The target was an Arc-like DNA binding domain-containing protein from Chloroflexota, possibly just one domain of it.

Target sequence: MALQTVTLRLPDLIYRQIERSARRMRRSVEDELVVVVSSALPTLEDLPADIVDDLAQLAYLTDAELWQAARSALSRRDSERMQALLLKRQCEELSTAEEREAKRLAYRSDRTMLVRAQAAVLLKDRGHDISSLRPTLAAA

Starting nanobody, numbered sequentially along the chain: EVQLVESGGGLVQTGDSLRLSCAASGSLFGINDMAWFRQAPGKQRELVARVDDDGITDYADFAKVRFTISRDTAKQTVYLQMSSLRPEDTAVYYCAVDRFNLDYWGQGTQVTVSS

In silico complex, binder last:
């Protein structure tokens, strides 16, 4: 595995959280940061080609397009169908075709989530305040 | 940025077939639908058919038997094969793309079906 060096400046609150975790795990702050980042991101080698391509192409989008991608969600059609399949599974077995459909919809959900997350990262890298992308505070 | 270029419209006679094409410029990636809509004189724009990036199709009731939507991902092109055309199919046909909940529309192509 080839190593790359990055220099980061962390907000004090974030640094303290990592430092506490590093002490608990008996390793350096640097090693803990690597662990946290690695556990939060799937490796590109494990991602299907279409997802890798999606993530690579996001870098070429305008800021306006990135904001749309960062707010994207599974379509209402796909969400309703996924919910219908999950509800049906609670009461009876799905057919082979229905299981394939459920797996396809789960994959599309995961793909949307990854596009959304990467778009947010790119917007932050371009200097935007991405705090508006958080879930509503009413749930907190 | 995505731009859509439609072609294949024209004047045909009742019973004829016609194939519309719409090519997207710019990269279409991620989850997206390509679709055909139409607007007849004095009527609201209505969906004809759509196809997503996995090739799953959805048709309006009037189109289910006579029209076929298809998509060539490599060319970023959507097609609408229209068979057994009728005068009521006369409309401006619009290509549309829905990517990230952002709709892109073509300029439209006129289809006129004479008696």
């Amino acid at each position: 595995m080839a190593l790359q060096t990055v220099t980061l400046r962390l907000p004090d609150l974030i640094y303290r959280q990592i430092e506490r975790s590093a002490r608990r795990m008996r390793r350096s702050v640097e090693d803990e940061l690597v662990v946290v980042v690695s556990s939060a991101l799937p490796t590109l080698e494990d991602l299907p080609a279409d997802i890798v391509d999606d993530l690579a192409q996001l870098a070429y989008l305008t800021d306006a397009e990135l904001w749309q991608a960062a707010r994207s969600a599974l379509s209402r059609r796909d969400s309703e169908r996924m919910q219908a399949l999950l509800l049906k599974r609670q009461c009876e077995e799905l057919s082979t075709a229905e299981e394939r459909e459920a797996k396809r919809l789960a994959y599309r959900s995961d793909r949307t989530m990854l596009v959304r997350a990467q778009a947010a990262v790119l917007l932050k890298d371009r200097g935007h305040d991405i705090s508006s992308l958080r879930p509503t505070l009413a749930a907190a | 940025e995505v731009q859509l270029v439609e072609s294949g419209g024209g004047l045909v006679q009742t019973g004829d077939s016609l194939r519309l094409s719409c090519a997207a410029s710019g990269s279409l990636f991620g989850i997206n639908d390509m679709a055909w809509f139409r607007q007849a004189p004095g009527k609201q724009r209505e969906l004809v058919a759509r196809v997503d990036d996995d090739g799953i199709t959805d048709y309006a009731d009037f189109a289910k038997v006579r029209f076929t939507i298809s998509r060539d991902t490599a060319k970023q092109t959507v097609y609408l094969q229209m068979s057994s055309l009728r005068p009521e199919d006369t409309a401006v046909y619009y290509c549309a793309v829905d990517r990230f909940n952002l709709d892109y529309w073509g300029q439209g192509t006129q289809v006129t079906v004479s008696s």

All structures and binding effects described here were computed, and none was measured.

The first mutant combined Phe29→Thr and Gly30→Phe in CDR1, and the modelled interface deteriorated sharply against the starting design, which served as the parent. Phe29 had rested on the target's Asp54, Gln57, Leu58 and Leu61, while Gly30 had made no lasting contact. The mutant could not be placed reliably on the target, so its own contacts were unknown and the loss could not be assigned to either swap.

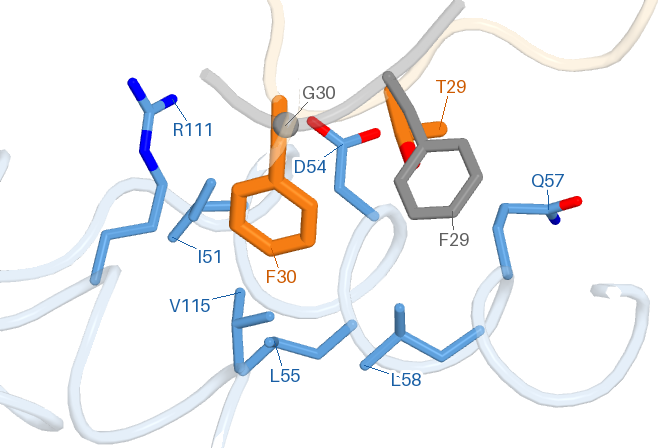
Phe29→Thr and Gly30→Phe near the target's Asp54, Gln57, Leu58 and Val115, with old side chains in gray, new ones in orange and target residues in blue. Each close-up shows one of several predicted models, with close polar atoms joined by dashes; the description keeps to bonds found in a majority of the models.

With Asp33→Glu in CDR1 and Asp58→Tyr in CDR2, the nanobody was expected to be a weaker binder than the parent. Glu33 kept the salt bridge that aspartate had made with the target's Arg77, but Tyr58 gave up a glancing contact with the same arginine. The binder's Asp52 also lost its salt bridge to the target's Arg108. Either the longer acid or the missing charge might have unsettled this region.

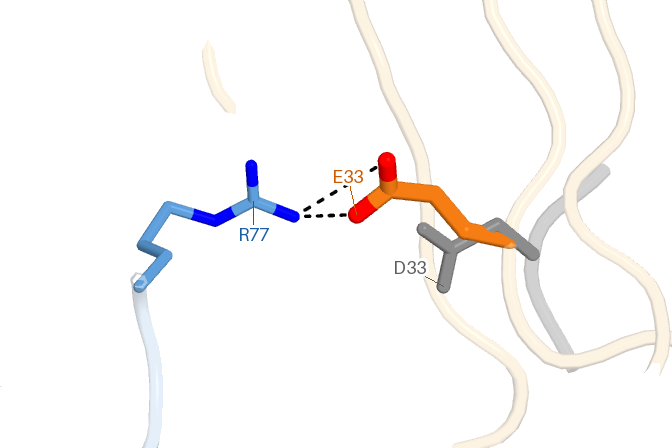
Asp33→Glu beside the target's Arg77.

Phe29→Gln, made alone, caused a large deterioration of the modelled interface. No dependable binding position emerged. Glutamine is flexible and polar, and in this parent it was probably a poor substitute for the ring that had covered the target's Leu58 and Leu61.

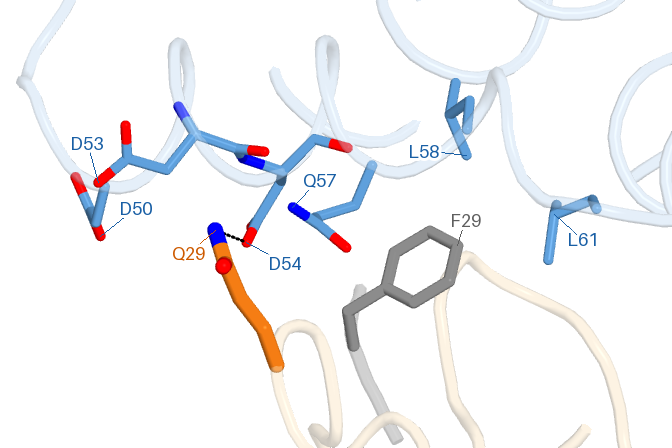
Phe29→Gln among the target's Asp54, Gln57, Leu58 and Leu61.

Asp58→Tyr was then tested by itself and gave what was expected to be a weaker binder. The aspartate had only brushed the target's Arg77, and the mutant's placement was too uncertain to show what tyrosine did instead. The contacts therefore explained little, although the swap was evidently unfavorable in this parent even without Glu33.

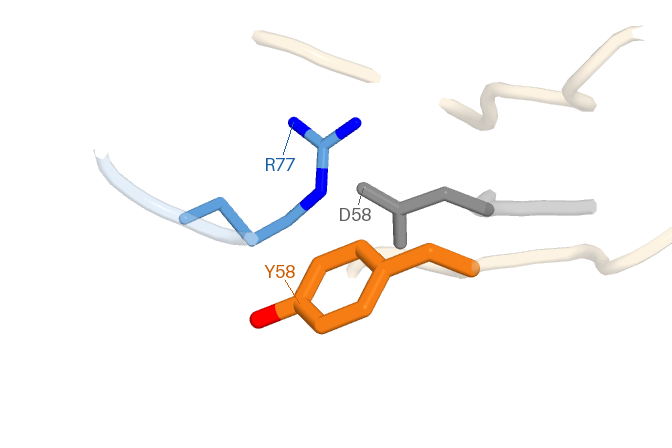
Asp58→Tyr near the target's Arg77.

The next mutant paired Phe29→Met with Asp54→Glu in CDR2, and its modelled interface was much poorer. Phe29 had covered the target's leucine patch, and the binder's Asp54 had formed salt bridges with the target's Arg104 and Arg108. The swaps preserved hydrophobicity and charge, respectively, but changed shape and reach. With no trustworthy arrangement of the complex, their effects could not be separated.

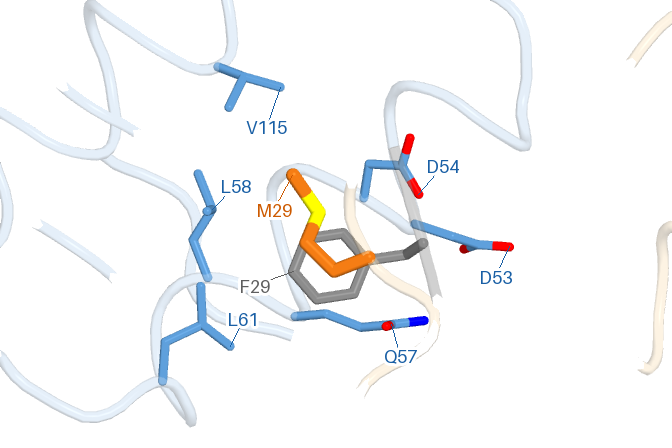
Phe29→Met near the target's Asp54, Gln57, Leu58, Leu61 and Val115.

Gly30→Asp was expected to make a far weaker binder. The glycine had no steady partner to lose, and the mutant did not settle convincingly on the target. On the parent's structure, however, the new carboxylate would lie near the target's Asp53 and Asp54, so repulsion between like charges was a plausible cause.

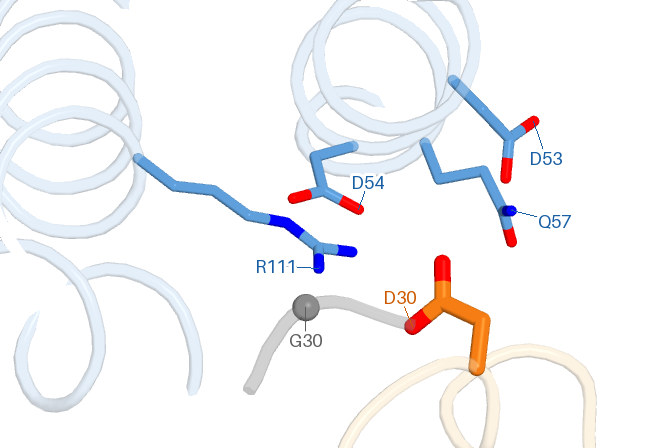
Gly30→Asp laid onto the parent's pose, with the target's Asp53, Asp54, Gln57 and Arg111.

When Phe29→Thr was combined with Leu102→Gln in CDR3, the modelled interface improved. Thr29 touched only the target's Gln57, giving up the ring's contacts with Asp54, Leu58 and Leu61. Gln102 lay against the target's Gln68, as leucine had, and an amide may have suited that polar neighbor better. The binder's Asp54 also came to rest against the target's Arg104. These contacts did not fully explain the gain, and neither swap was isolated, but Phe29 was clearly not indispensable. The mutant became the parent, carrying both swaps forward.

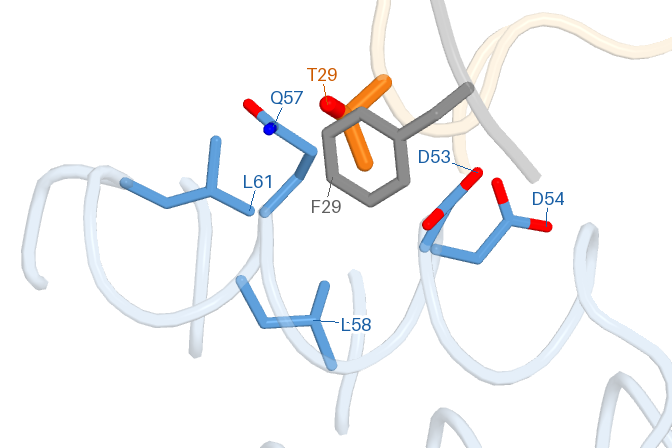
Phe29→Thr near the target's Asp54, Gln57, Leu58 and Leu61.

Ile56→Leu in CDR2 made the modelled interface deteriorate badly relative to this new parent. Isoleucine had leaned on the target's Arg104, whereas leucine only grazed it, and the binder's Asp54 lost its packing against the same residue. Arginine has a hydrocarbon stem that nonpolar side chains can cover. Moving the branch one carbon farther from the backbone apparently spoiled that fit.

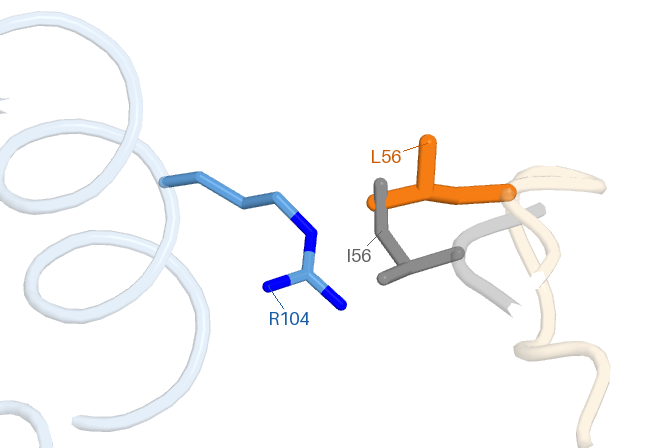
Ile56→Leu beside the target's Arg104.

A much weaker binder was expected from Arg99→His in CDR3. Arg99 had both lain against the target's Glu65 and formed a salt bridge with it, while the mutant had no well-defined position. Histidine is shorter and mostly uncharged at neutral pH, so it probably could not sustain that pairing.

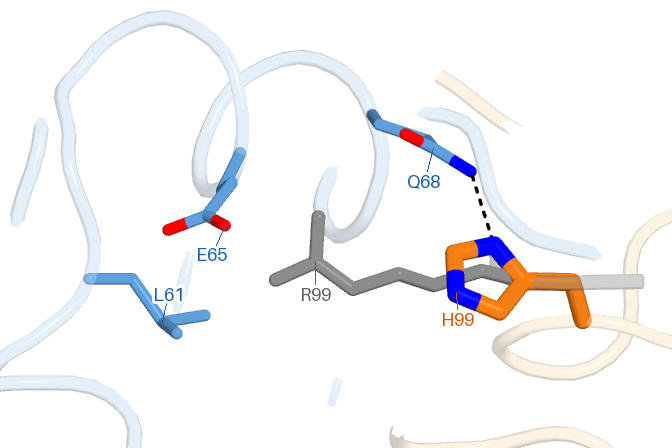
Arg99→His near the target's Leu61, Glu65 and Gln68.

After Ser27→Lys in CDR1, the modelled interface deteriorated. Serine had been only lightly in touch with the target's Leu61 and Glu65. Lysine lay along Leu61, formed a salt bridge with Glu65 and hydrogen bonded to the backbone of the target's Tyr60. These added contacts did not account for the result, though the cost of immobilizing and partly burying a long, charged side chain may have outweighed them.

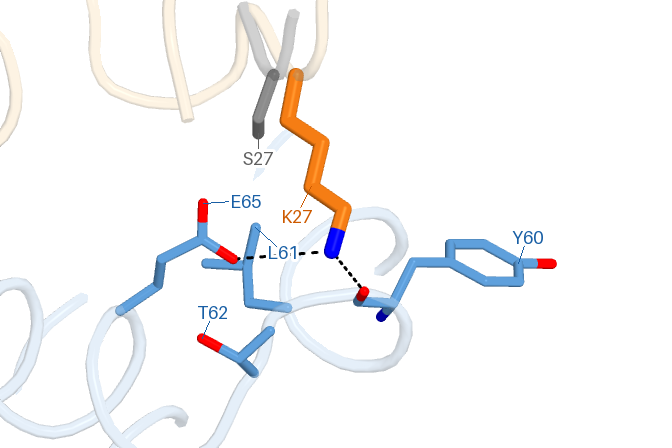
Ser27→Lys with the target's Tyr60, Leu61, Thr62 and Glu65.

The Phe100→His mutant, altered in CDR3, was expected to be a considerably weaker binder. Phe100 had nestled among the target's Leu61, Gln68, Ala69 and Ser72, and without it the nanobody could not be positioned with confidence. Histidine keeps a flat ring but is smaller and more polar, which probably suited the leucine and alanine surfaces poorly.

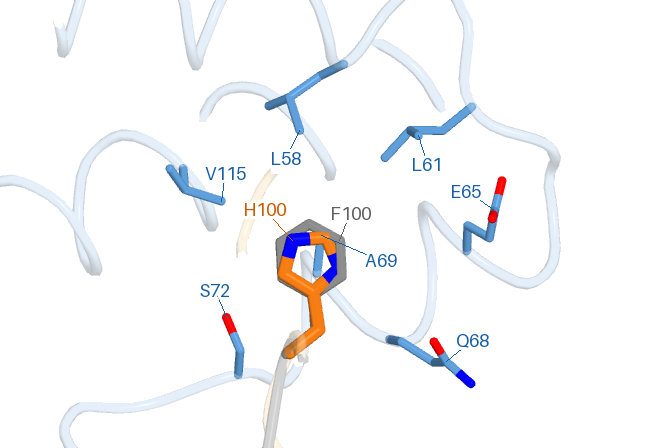
Phe100→His laid onto the parent's pose, with the target's Leu61, Gln68, Ala69, Ser72 and Val115.

Gln102→Asn left the modelled interface essentially unchanged. The shorter amide only just reached the target's Gln68, against which glutamine had rested. Close packing at this position thus seemed to contribute little, and the parent kept Gln102.

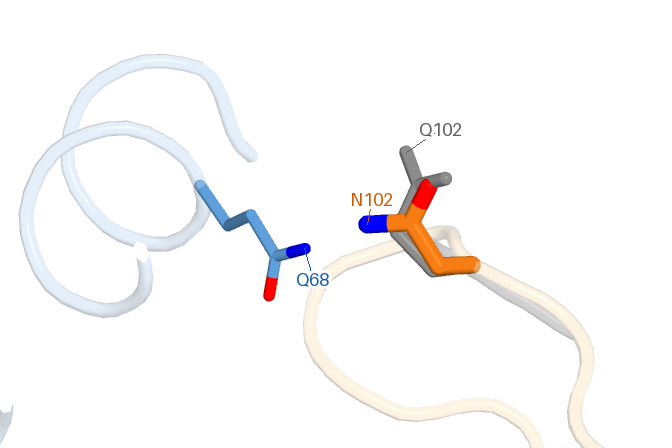
Gln102→Asn beside the target's Gln68.

Gly30→Phe, now made alone, was expected to yield a stronger binder. Where glycine had made no lasting contact, the ring settled against the target's Asp54, Gln57, Leu58, Leu61 and Val115, covering the patch once held by Phe29 and extending to the valine. The binder's Ser27 gained a hydrogen bond to the target's Glu65. In exchange, the binder's Glu1 lost a backbone hydrogen bond to Glu65, Arg99 no longer packed against that glutamate, and Thr29 left Gln57.

Burying the hydrophobic patch again probably outweighed those losses. The first mutant had also carried Thr29 and Phe30, and differed from this one only in having Leu102, so the value of the pair seemed to depend on the CDR3 residue, for reasons the contacts did not reveal. Phe30 was carried forward in the new parent.

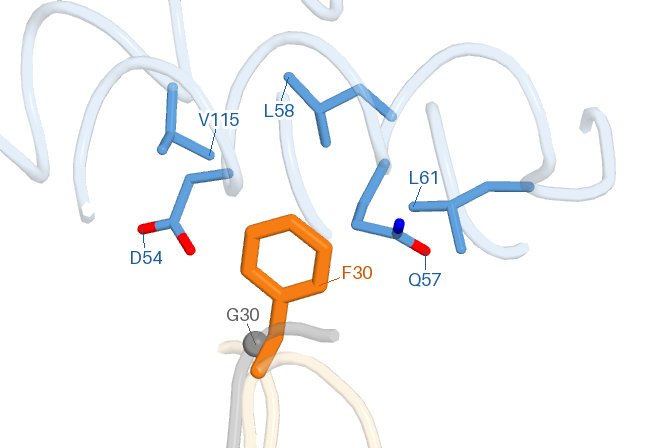
Gly30→Phe with the target's Asp54, Gln57, Leu58, Leu61 and Val115.

Arg50→Lys and Asp54→Tyr were introduced together in CDR2, and the modelled interface deteriorated markedly. Lys50 still put a positive charge near the target's Arg77, but without the packing that arginine had provided. Tyr54 lay against the target's Arg104 and Tyr107, at the price of the aspartate's salt bridges to Arg104 and Arg108.

Elsewhere, the binder's Asn32 lost its hydrogen bond to Arg108 and Phe100 moved off the target's Ser72. A new salt bridge from the binder's Asp33 to Arg108, a hydrogen bond from Gln102 to the target's Gln68, and relief of the like-charge approach between the binder's Asp52 and the target's Asp78 did not compensate. Removing an acid from the arginine cluster was a likely cause, though neither swap was tested alone.

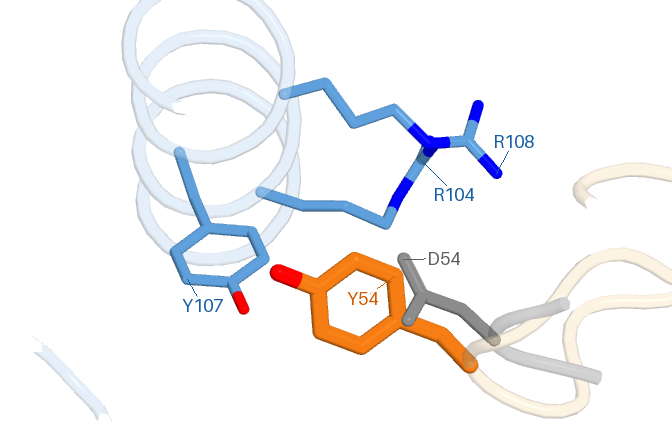
Asp54→Tyr with the target's Arg104, Tyr107 and Arg108.

The mutant bearing Asp33→Leu and Asp52→Ser was expected to be a far weaker binder than the parent. Asp33 had been in marginal contact with the target's Arg77, and leucine found no steady partner. Ser52 removed the like-charge approach to the target's Asp78, but reduced a salt bridge with Arg104 to a faint touch. The binder's Asn32 also lost its hydrogen bond to Arg108, and Asn101 its contact with the target's Ser72. Withdrawing negative charge from this basic surface probably did the harm, but the share of each swap was unknown.

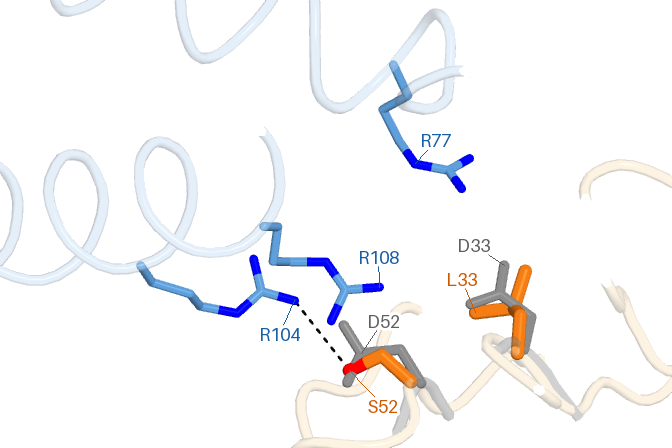
Asp52→Ser and Asp33→Leu near the target's Arg77, Arg104 and Arg108.

Asp58→Tyr was tried again on the parent carrying Thr29, Phe30 and Gln102, and the modelled interface improved. Neither aspartate nor tyrosine made steady contact with the target here. The only accompanying change was that the binder's Asp52 no longer sat close to the target's Asp78, which may have eased repulsion. Since the same swap had been unfavorable in the starting design, any benefit appeared indirect and dependent on the rest of the sequence. Tyr58 was kept.

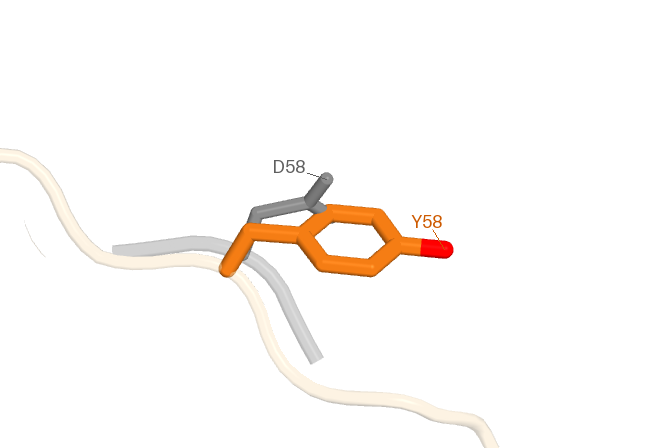
Asp58→Tyr, with no target residue close enough to be drawn.

That mutant was the best design overall, carrying Phe29→Thr, Gly30→Phe, Asp58→Tyr and Leu102→Gln. It was expected to be a much stronger binder than the starting nanobody, although its interface was predicted with only moderate confidence.

Final sequence: EVQLVESGGGLVQTGDSLRLSCAASGSLTFINDMAWFRQAPGKQRELVARVDDDGITYYADFAKVRFTISRDTAKQTVYLQMSSLRPEDTAVYYCAVDRFNQDYWGQGTQVTVSS

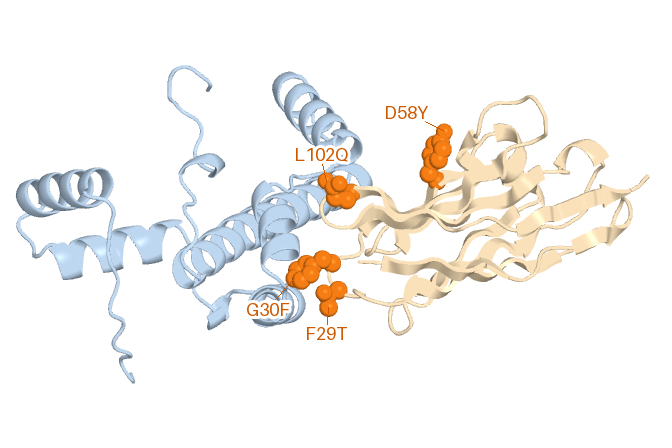
The whole final complex, with the target in pale blue, the binder in pale orange and the side chains that differ from the start as orange spheres.

Taken together, the predictions favored two aromatic anchors on this largely helical site. The binder's Phe30 covered the target's patch around Leu58, Leu61 and Val115, with the small Thr29 beside it on Gln57, while Phe100 sat among Leu61, Gln68, Ala69 and Ser72. They also favored short acids facing the target's arginines: the binder's Asp52, Asp53 and Asp54 against the cluster of Arg104, Arg108 and Arg111, and Asp33 against Arg77. The β-branched Ile56 supported Arg104, and the long, positive Arg99 paired with the target's Glu65. Hydrogen bonds from the binder's Ser27 to Glu65, Asn32 to Arg108 and Asn101 to the backbone of Ala73 completed the interface.

The predictions disfavored an acid at binder position 30, histidine at 99 or 100, leucine at 56, lysine at 27, and paired swaps that stripped acids from the arginine-facing surface. Either amide was tolerated at 102. Tyr58 and the Thr29 and Phe30 pair were favored only in particular parents, so they would need checking again in any other background.